Side-chain replacements in a minibinder against a bacterial DUF4258 protein

The starting design is an 80-residue helical minibinder, modelled with its first helix lying across a bacterial DUF4258 domain-containing protein.

Target sequence: MKPTVDGERIRAAVRQGRLQWHQHALERCLERGISREEIVDVLVKGEIIEVYGQDKPYPSCLMLYVAREVLHVIAALDDDAGICHVITAYRPDLEHFEPGFRKRRK

Starting design: MKLTESQKFRLRMLLLSWKREHGEDAPEKEPAIRYASAILKEKDPERVRRAFEKLIEVLEAAGEEEAVAEVKALLEEFEQ

Backbone model:
């Protein structure tokens, strides 16, 4: 059985300094006023609410953390290298998610 | 006239970011993924150029201005 993405592997990658920030993700976070510290909080303290095991080049997941406000982070895990890639981050909205921001609207 | 591994990685990560931004499995996402896969796999430069053009068209139709700009930059780098 091969793990795809789990929270312990994400946290391990972050603790080991194996967190990759990509230009597109950084630009989006800057536009949205989401700091790197807030994203790290989601990766370390958040919960995985969706898993995208078929994503390429690496499987990814959607993580949620509630601090001053609810944040969503999409993280991809290069499990072989132990690297967590920050794909994007945003504040979820009620057009796409139900209250609580854990379930997508249909 | 070949994409470098760095350029291929940029395309892969851009597409993943776009796919997940507000992503459900929207119908327009599958064409973009197919064209990006063609860009990554195809060896004939003319077919690569056409796949770039198709990807740009799909992203423009989806209103993805930032993604369009990045893919256009990659196409210019490919053509030099």
């Amino acid at each position: 059985m091969k793990p795809t993405v789990d929270g312990e592997r994400i946290r391990a990658a972050v603790r080991q300094g194996r967190l990759q920030w990509h230009q597109h993700a950084l630009e989006r976070c800057l536009e949205r006023g989401i700091s790197r510290e807030e994203i790290v909080d989601v990766l370390v303290k958040g919960e995985i609410i969706e898993v995208y095991g078929q994503d390429k080049p690496y499987p990814s997941c959607l993580m949620l953390y509630v601090a001053r406000e609810v944040l969503h982070v999409i993280a991809a895990l290069d499990d072989d290298a132990g690297i967590c890639h920050v794909i994007t981050a945003y504040r979820p909205d009620l057009e796409h998610f139900e209250p609580g921001f854990r379930k997508r609207r249909k | 006239m070949k994409l470098t591994e760095s350029q291929k990685f940029r395309l892969r990560m851009l597409l993943l970011s776009w796919k997940r931004e507000h992503g459900e499995d929207a119908p327009e996402k599958e064409p973009a993924i197919r064209y990006a896969s063609a860009i990554l796999k195809e060896k004939d430069p003319e077919r690569v150029r056409r796949a770039f053009e198709k990807l740009i068209e799909v992203l423009e139709a989806a209103g993805e201005e930032e993604a369009v700009a990045e893919v256009k930059a990659l196409l210019e780098e490919f053509e030099q």

Along that helix, binder F9, R12 and M13 meet the target's loops around P57, Y58 and H22, while L16, S17 and R20 reach its strands. Binder K19 and R20 form salt bridges with target D55. From the following loop and the fourth helix, binder E21 and E66 pair with target R32 and R28, respectively.

Structures and binding effects alike are computed, each verdict reflecting how a predicted interface is rated rather than any measurement. Replacements are always in the binder, and each mutant is made from and compared with the baseline, the best design up to that point.

(1) The first mutant combines R12→W, S17→T and E21→L. R12 rests on target P57, S17 touches target H24 and hydrogen-bonds to the I87 backbone, and E21 bonds with target R32 and T88. Predicted affinity is sharply down. No reliable placement emerges. Leucine cannot keep the glutamate's polar bonds, but its share of the blame is unknown.

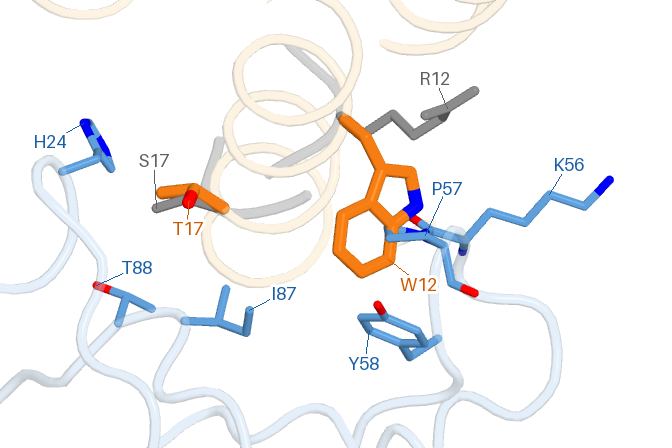
R12→W and S17→T overlaid on the baseline pose near target H24, P57 and I87, with old side chains gray, new ones orange and target residues blue. Each close-up shows one of several predicted models, with close polar atoms joined by dashes; the text counts only contacts that most of the models share.

(2) E21→K alone reverses the charge facing target R32 and T88. Should it be made, recognition of the target is expected to deteriorate. The binder's position becomes uncertain, probably because lysine exchanges a salt bridge for repulsion beside target R28 and R32.

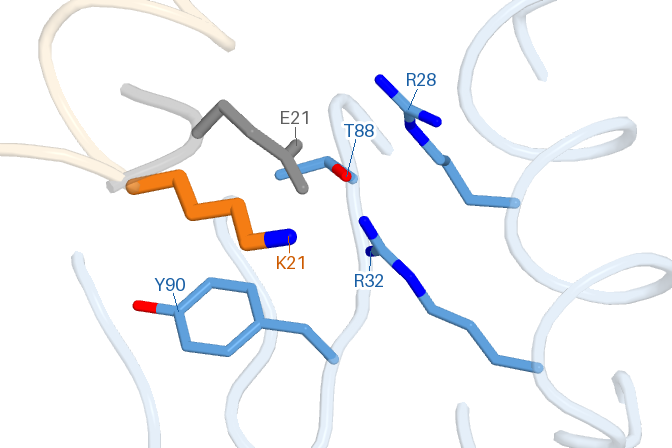
E21→K with target R28, R32 and T88.

(3) M13→H, L16→G and E66→W come together. M13 lies against target H22, P57 and H85, L16 against target D55 and I87, and E66 near target E27, R28 and E31. Modelled binding strength seems far lower than for the baseline. The complex is poorly defined; glycine may both leave a cavity and loosen the helix, though its effect is not isolated.

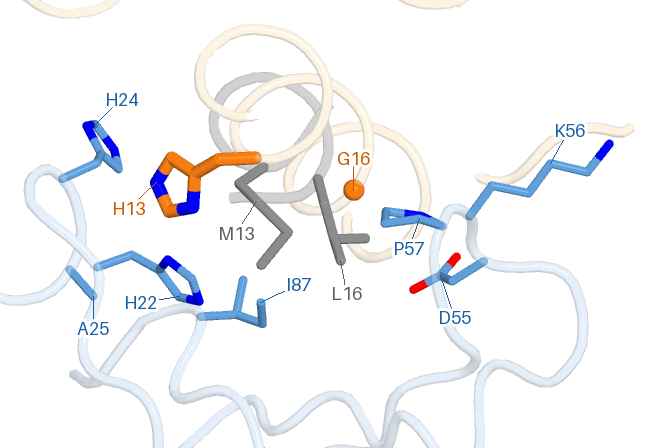
M13→H and L16→G overlaid on the baseline pose, with target H22, P57 and I87.

(4) R12→S, R20→Q and E66→H alter the contact with target P57, the packing on target Y52 and I74, and the salt bridges to target D55 and R28. The affinity prediction is down. No dependable arrangement is found, and the shorter side chains at 12 and 20 plausibly give up useful packing and charge pairing.

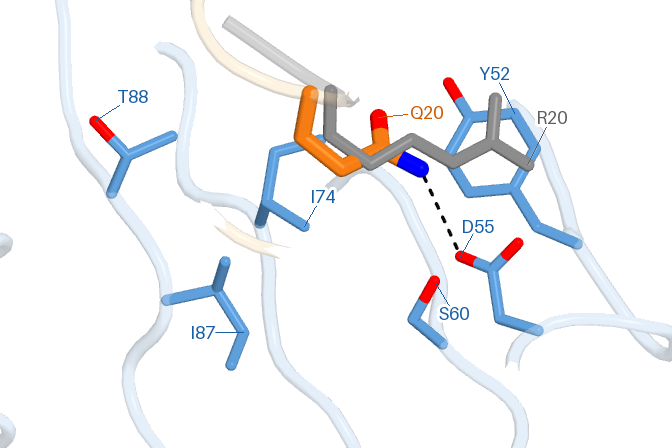
R20→Q with target Y52, D55 and I74.

(5) F9→L changes the residue on target Y58, while V68→A and E70→R change residues without lasting target contact. With these made, predicted recognition continues about unaltered. L9 only grazes target P57 and Y58, A68 stays clear, and R70 meets target Q23 and pairs with E27. Binder E21 adds a salt bridge to target R28. The ring at 9 may be dispensable, or these gains may offset its loss.

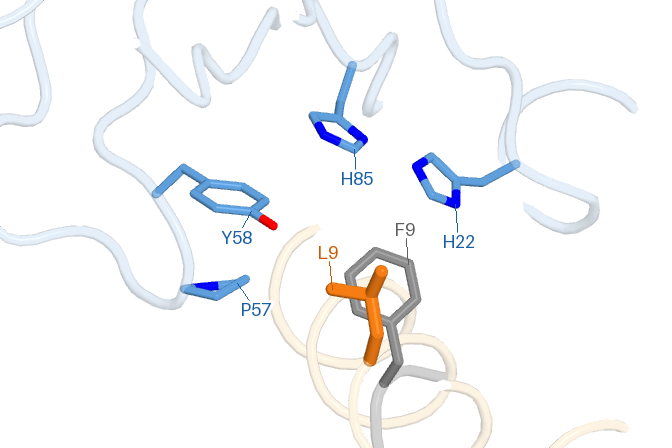
F9→L with target P57 and Y58.

(6) F9→N and L16→R replace residues lying on target Y58 and on D55 and I87, and H22→D replaces a loop residue with no regular partner. Binding is predicted to be much weaker than the baseline's. The model finds no convincing fit, perhaps because polar groups now occupy two hydrophobic packing positions.

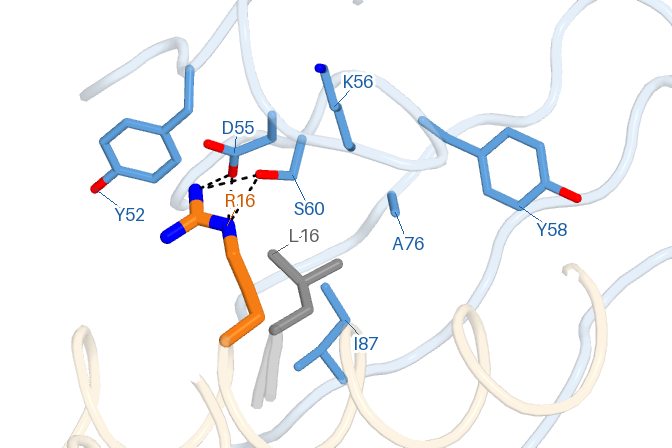
L16→R with target D55, S60 and I87.

(7) L16→R is next made alone, at the contact with target D55 and I87. Computed affinity drops steeply. The binder has no settled position, and this replacement would suffice to explain the preceding result. Although target D55 offers an opposite charge, the space beside I87 probably suits a compact hydrophobic group better than a long, charged one.

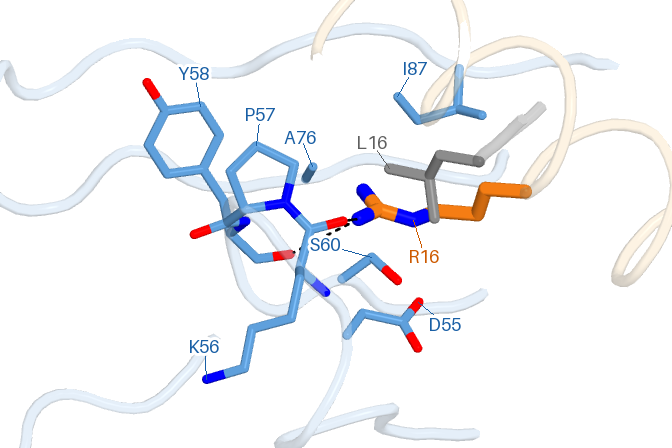
L16→R with target D55, P57 and I87.

(8) H22→P alone changes the binder loop residue that has no regular partner. Should it be made, recognition is predicted to improve, and this mutant becomes the baseline. P22 settles against target Y90, and binder E21 gains contacts with target H24 and R28. Binder S17 loses its hydrogen bond to target I87, and E66 its like-charge approach to target E31. Proline likely stiffens the loop while presenting a nonpolar ring to the tyrosine.

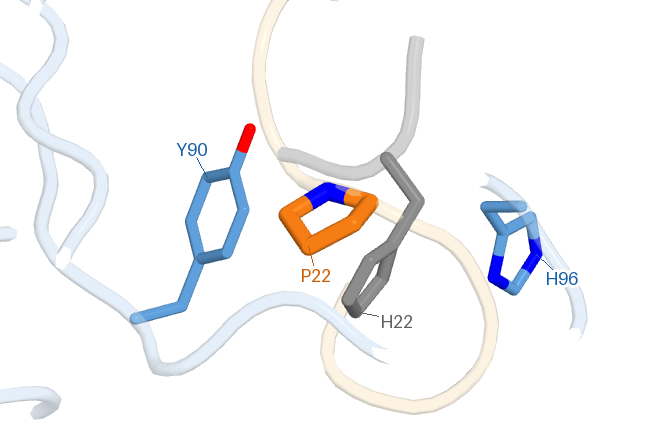
H22→P with target Y90 and H96.

(9) S17→Q, R20→F and E24→H affect, in turn, the contact with target H24, those with target Y52, D55 and I74, and a loop position without steady contact. Predicted binding strength is far below the baseline's. No trustworthy complex forms. Phenylalanine cannot bond to target D55, and glutamine may crowd the serine's site.

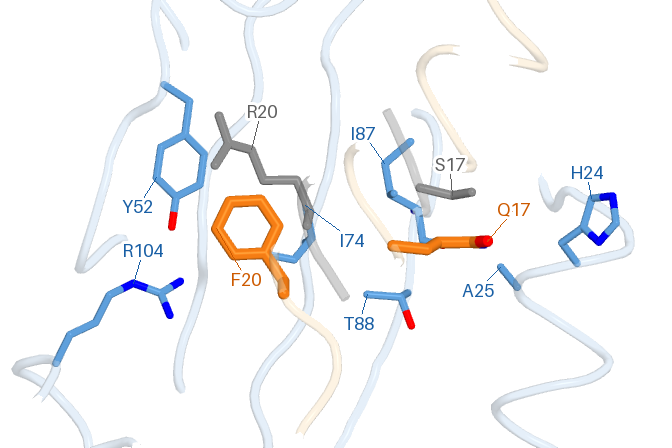
R20→F and S17→Q with target H24, Y52 and I74.

(10) L16→M, R20→N and E21→M replace the residues on target D55 and I87, on Y52, D55 and I74, and on H24, R28, R32 and T88. The affinity forecast is sharply down. Placement is unresolved, and with the salt bridges to target D55 and R32 removed from these positions, the conservative methionine at 16 cannot be judged separately.

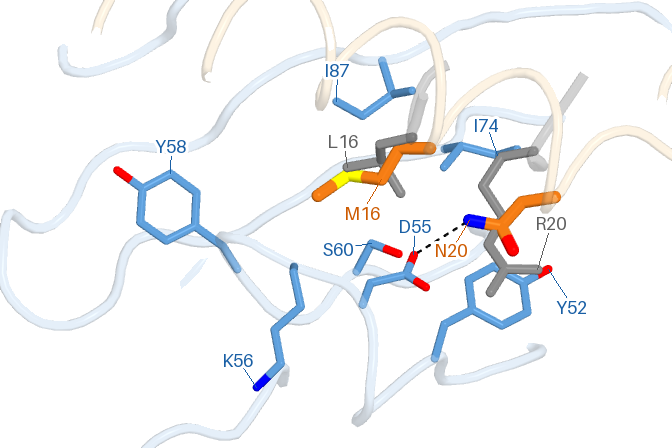
L16→M and R20→N with target Y52, D55 and I87.

(11) L16→R, at target D55 and I87, is joined by E24→Q and E70→S; E24 has no steady partner and E70 just brushes target Q23. With these made, recognition is expected to deteriorate greatly. The docking is again uncertain, suggesting that neither the companion replacements nor P22 compensates for arginine at 16.

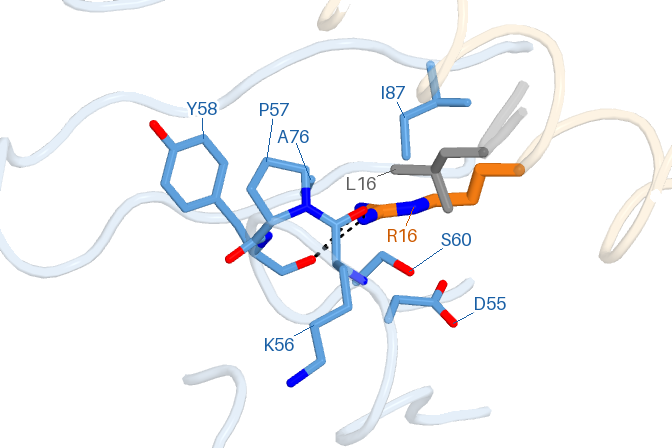
L16→R with target D55, Y58 and I87.

(12) R12→I alone changes the residue resting on target P57. Modelled binding appears much weaker than for the baseline. I12 still touches P57, but binder M13 trades that proline for target I87, and binder S17 and E21 lose contacts with target H24 as others form nearby. The contacts do not readily explain so large a loss; a short, β-branched residue may cover this loop poorly or strain the helix.

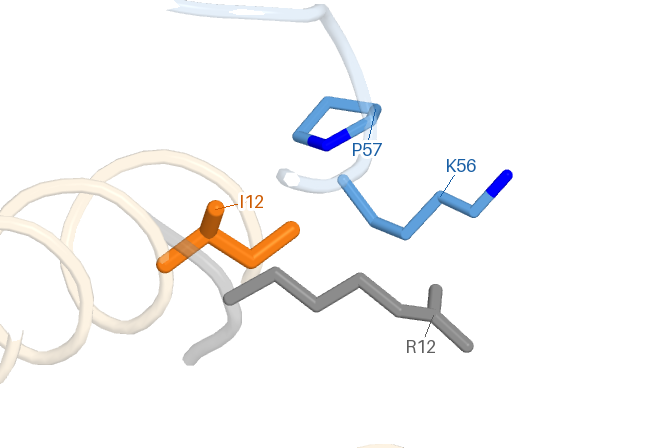
R12→I with target K56 and P57.

(13) F9→R, R12→F and R20→Y change the residues on target P57 and Y58, on P57, and on Y52, D55 and I74. Predicted affinity is down. R9 keeps only P57, F12 spans target K56 and P57, and Y20 retains its packing partners but holds D55 by a hydrogen bond. Losing the salt bridge or the Y58 contact could be responsible.

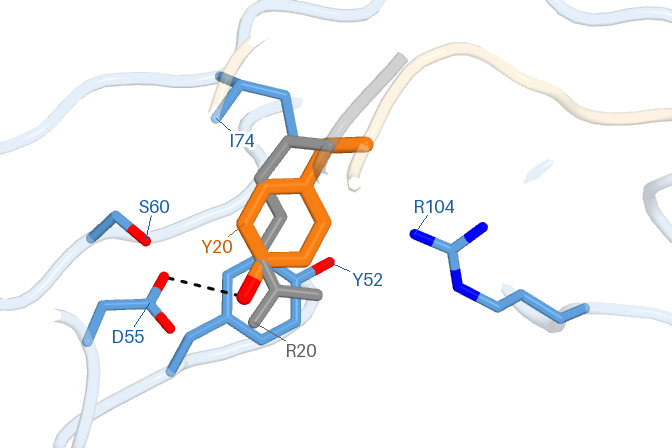
R20→Y with target Y52, D55 and I74.

(14) R12→W, S17→R and E21→S replace the residues on target P57, on H24, and on H24, R28, R32 and T88. Should they be made, modelled recognition declines. W12 covers target K56 and P57, and R17 hydrogen-bonds to target H24, but S21 scarcely reaches target T88. The lost glutamate contacts probably outweigh the additions.

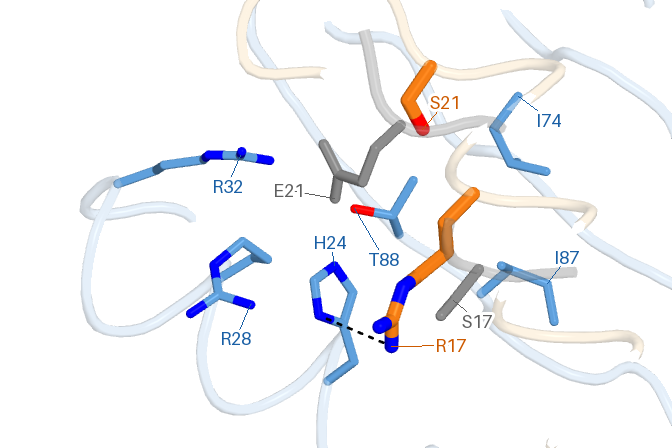
E21→S and S17→R with target H24, R32 and T88.

(15) M13→S, E21→I and E24→I alter the packing on target H22 and P57, the polar network around target R32 and T88, and a position lacking steady contact. Computed binding strength falls far short of the baseline's. The model cannot place the binder securely, plausibly because a hydrophobic contact and a charge pair vanish together.

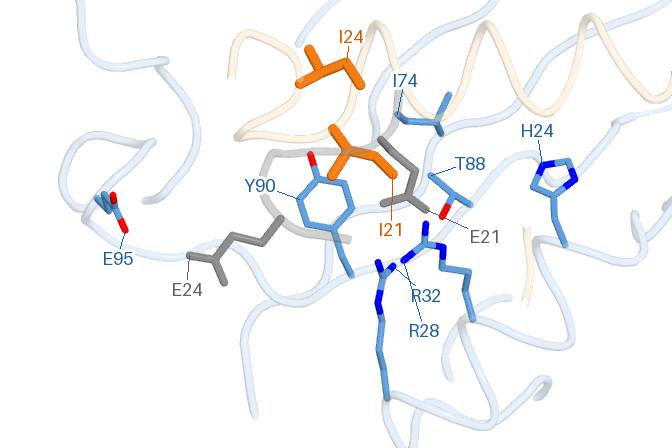
E21→I and E24→I with target R28, R32 and Y90.

(16) L16→F, R20→Q and E21→R change the neighbouring residues that engage target I87, D55 and R32, among others. The affinity prediction is steeply down. No clear binding mode remains. Arginine at 21 would face like charges, as lysine did, and phenylalanine may be too bulky at 16.

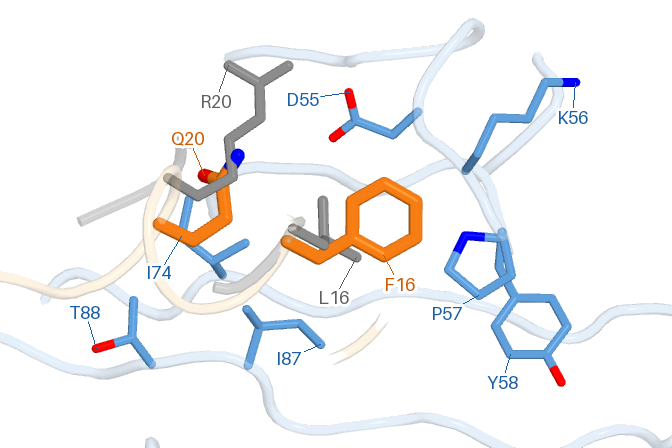
L16→F and R20→Q overlaid on the baseline pose, with target D55, I74 and I87.

(17) R12→W, R20→H and E70→A replace the residues on target P57, on Y52, D55 and I74, and at the fringe of Q23. With these made, recognition is expected to improve, and all three enter the baseline. W12 covers target K56 and P57. H20 keeps the packing on target Y52 and I74, hydrogen-bonds to D55 and adds a backbone hydrogen bond with target R104. A70 has no steady contact, while binder E21 leaves target H24 and gains Y90. Credit cannot be divided, but the earlier tryptophan mutants may have suffered from their companion replacements, which in both cases removed E21.

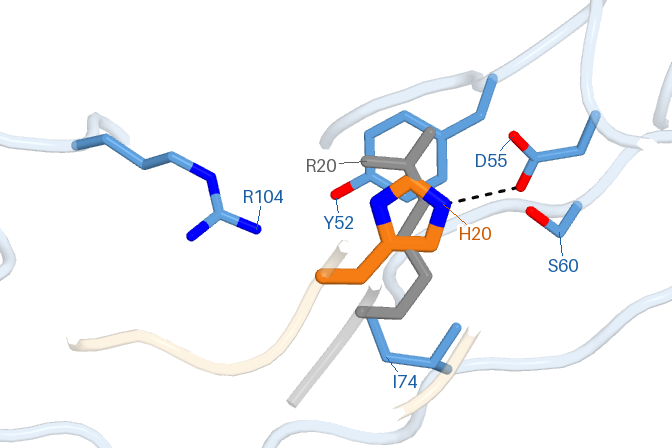
R20→H with target Y52, D55 and R104.

(18) W12→Y, H20→Y and P22→Y put tyrosine in place of the residues on target K56 and P57, on Y52, D55, I74 and R104, and on Y90, H96 and F97. Binding is predicted to be far weaker than the baseline's. Y12 keeps the same partners and Y20 all but R104, whereas Y22 makes no lasting contact. Binder E21 also leaves target Y90. Loss of the proline's packing is a likely, though unisolated, cause.

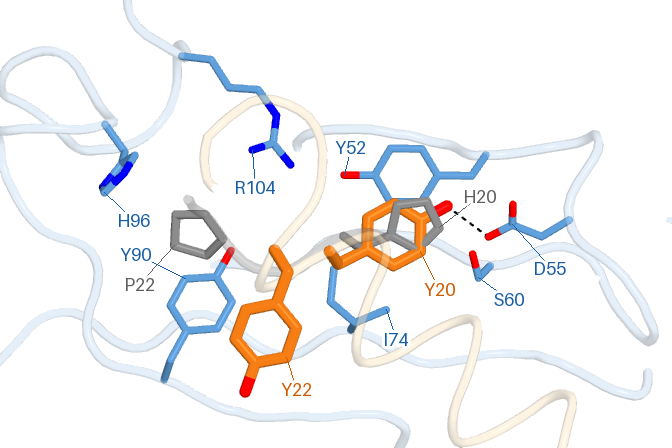
H20→Y and P22→Y with target D55, Y90 and H96.

(19) F9→L, E24→P and E66→L come together. In this baseline F9 touches target H22, P57, Y58 and H85, E24 pairs with target R104, and E66 lies against the like-charged target E27. Predicted affinity is up, and all three are kept. L9 retains only target H22, P24 skims target H96, and L66 lies across target E27, R28 and E31. Since F9→L earlier appeared in a neutral mutant, relief of repulsion at 66 or a stiffer loop at 24 seems the likelier source.

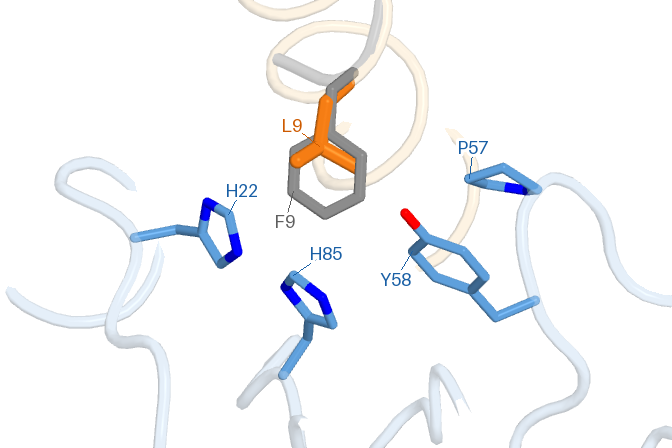
F9→L with target H22, P57 and Y58.

This mutant is the best design overall. It carries F9→L, R12→W, R20→H, H22→P, E24→P, E66→L and E70→A, has a confidently modelled interface, and is predicted to bind far better than the starting design.

Final design: MKLTESQKLRLWMLLLSWKHEPGPDAPEKEPAIRYASAILKEKDPERVRRAFEKLIEVLEAAGEELAVAAVKALLEEFEQ

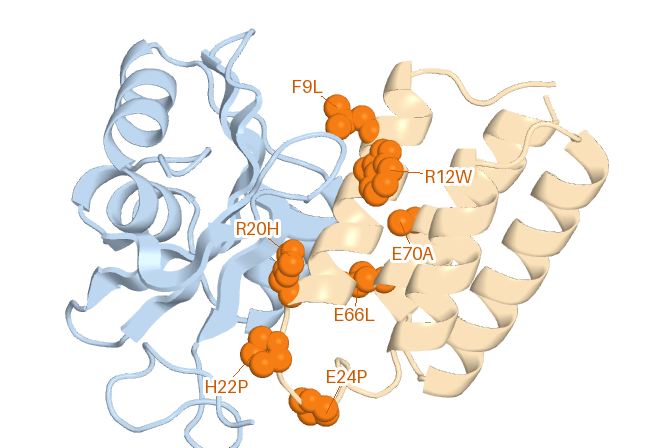
The final complex, with the target pale blue, the binder pale orange and side chains that differ from the start as orange spheres.

The predictions favor an interface carried by the binder's first helix and the loop after it. The clearest evidence, from single replacements, supports leucine at 16 against target I87, glutamate at 21 toward target R28, R32 and T88, and proline at 22 against target Y90, near H96 and F97. Arginine at 16, lysine at 21 and isoleucine at 12 are to be avoided, and every mutant that replaces L16 or E21 fares worse.

Less certainly, because the changes come in groups, the predictions favor tryptophan at 12 over target K56 and P57, and histidine at 20, which combines packing on target Y52 and I74 with a hydrogen bond to D55. Methionine at 13 and serine at 17 appear worth keeping, while binder K19 supplies an untested salt bridge to target D55. At the edges, leucine is accommodated at 9 and proline at 24, and a nonpolar side chain at 66 appears preferable to an acid beside target E27 and E31.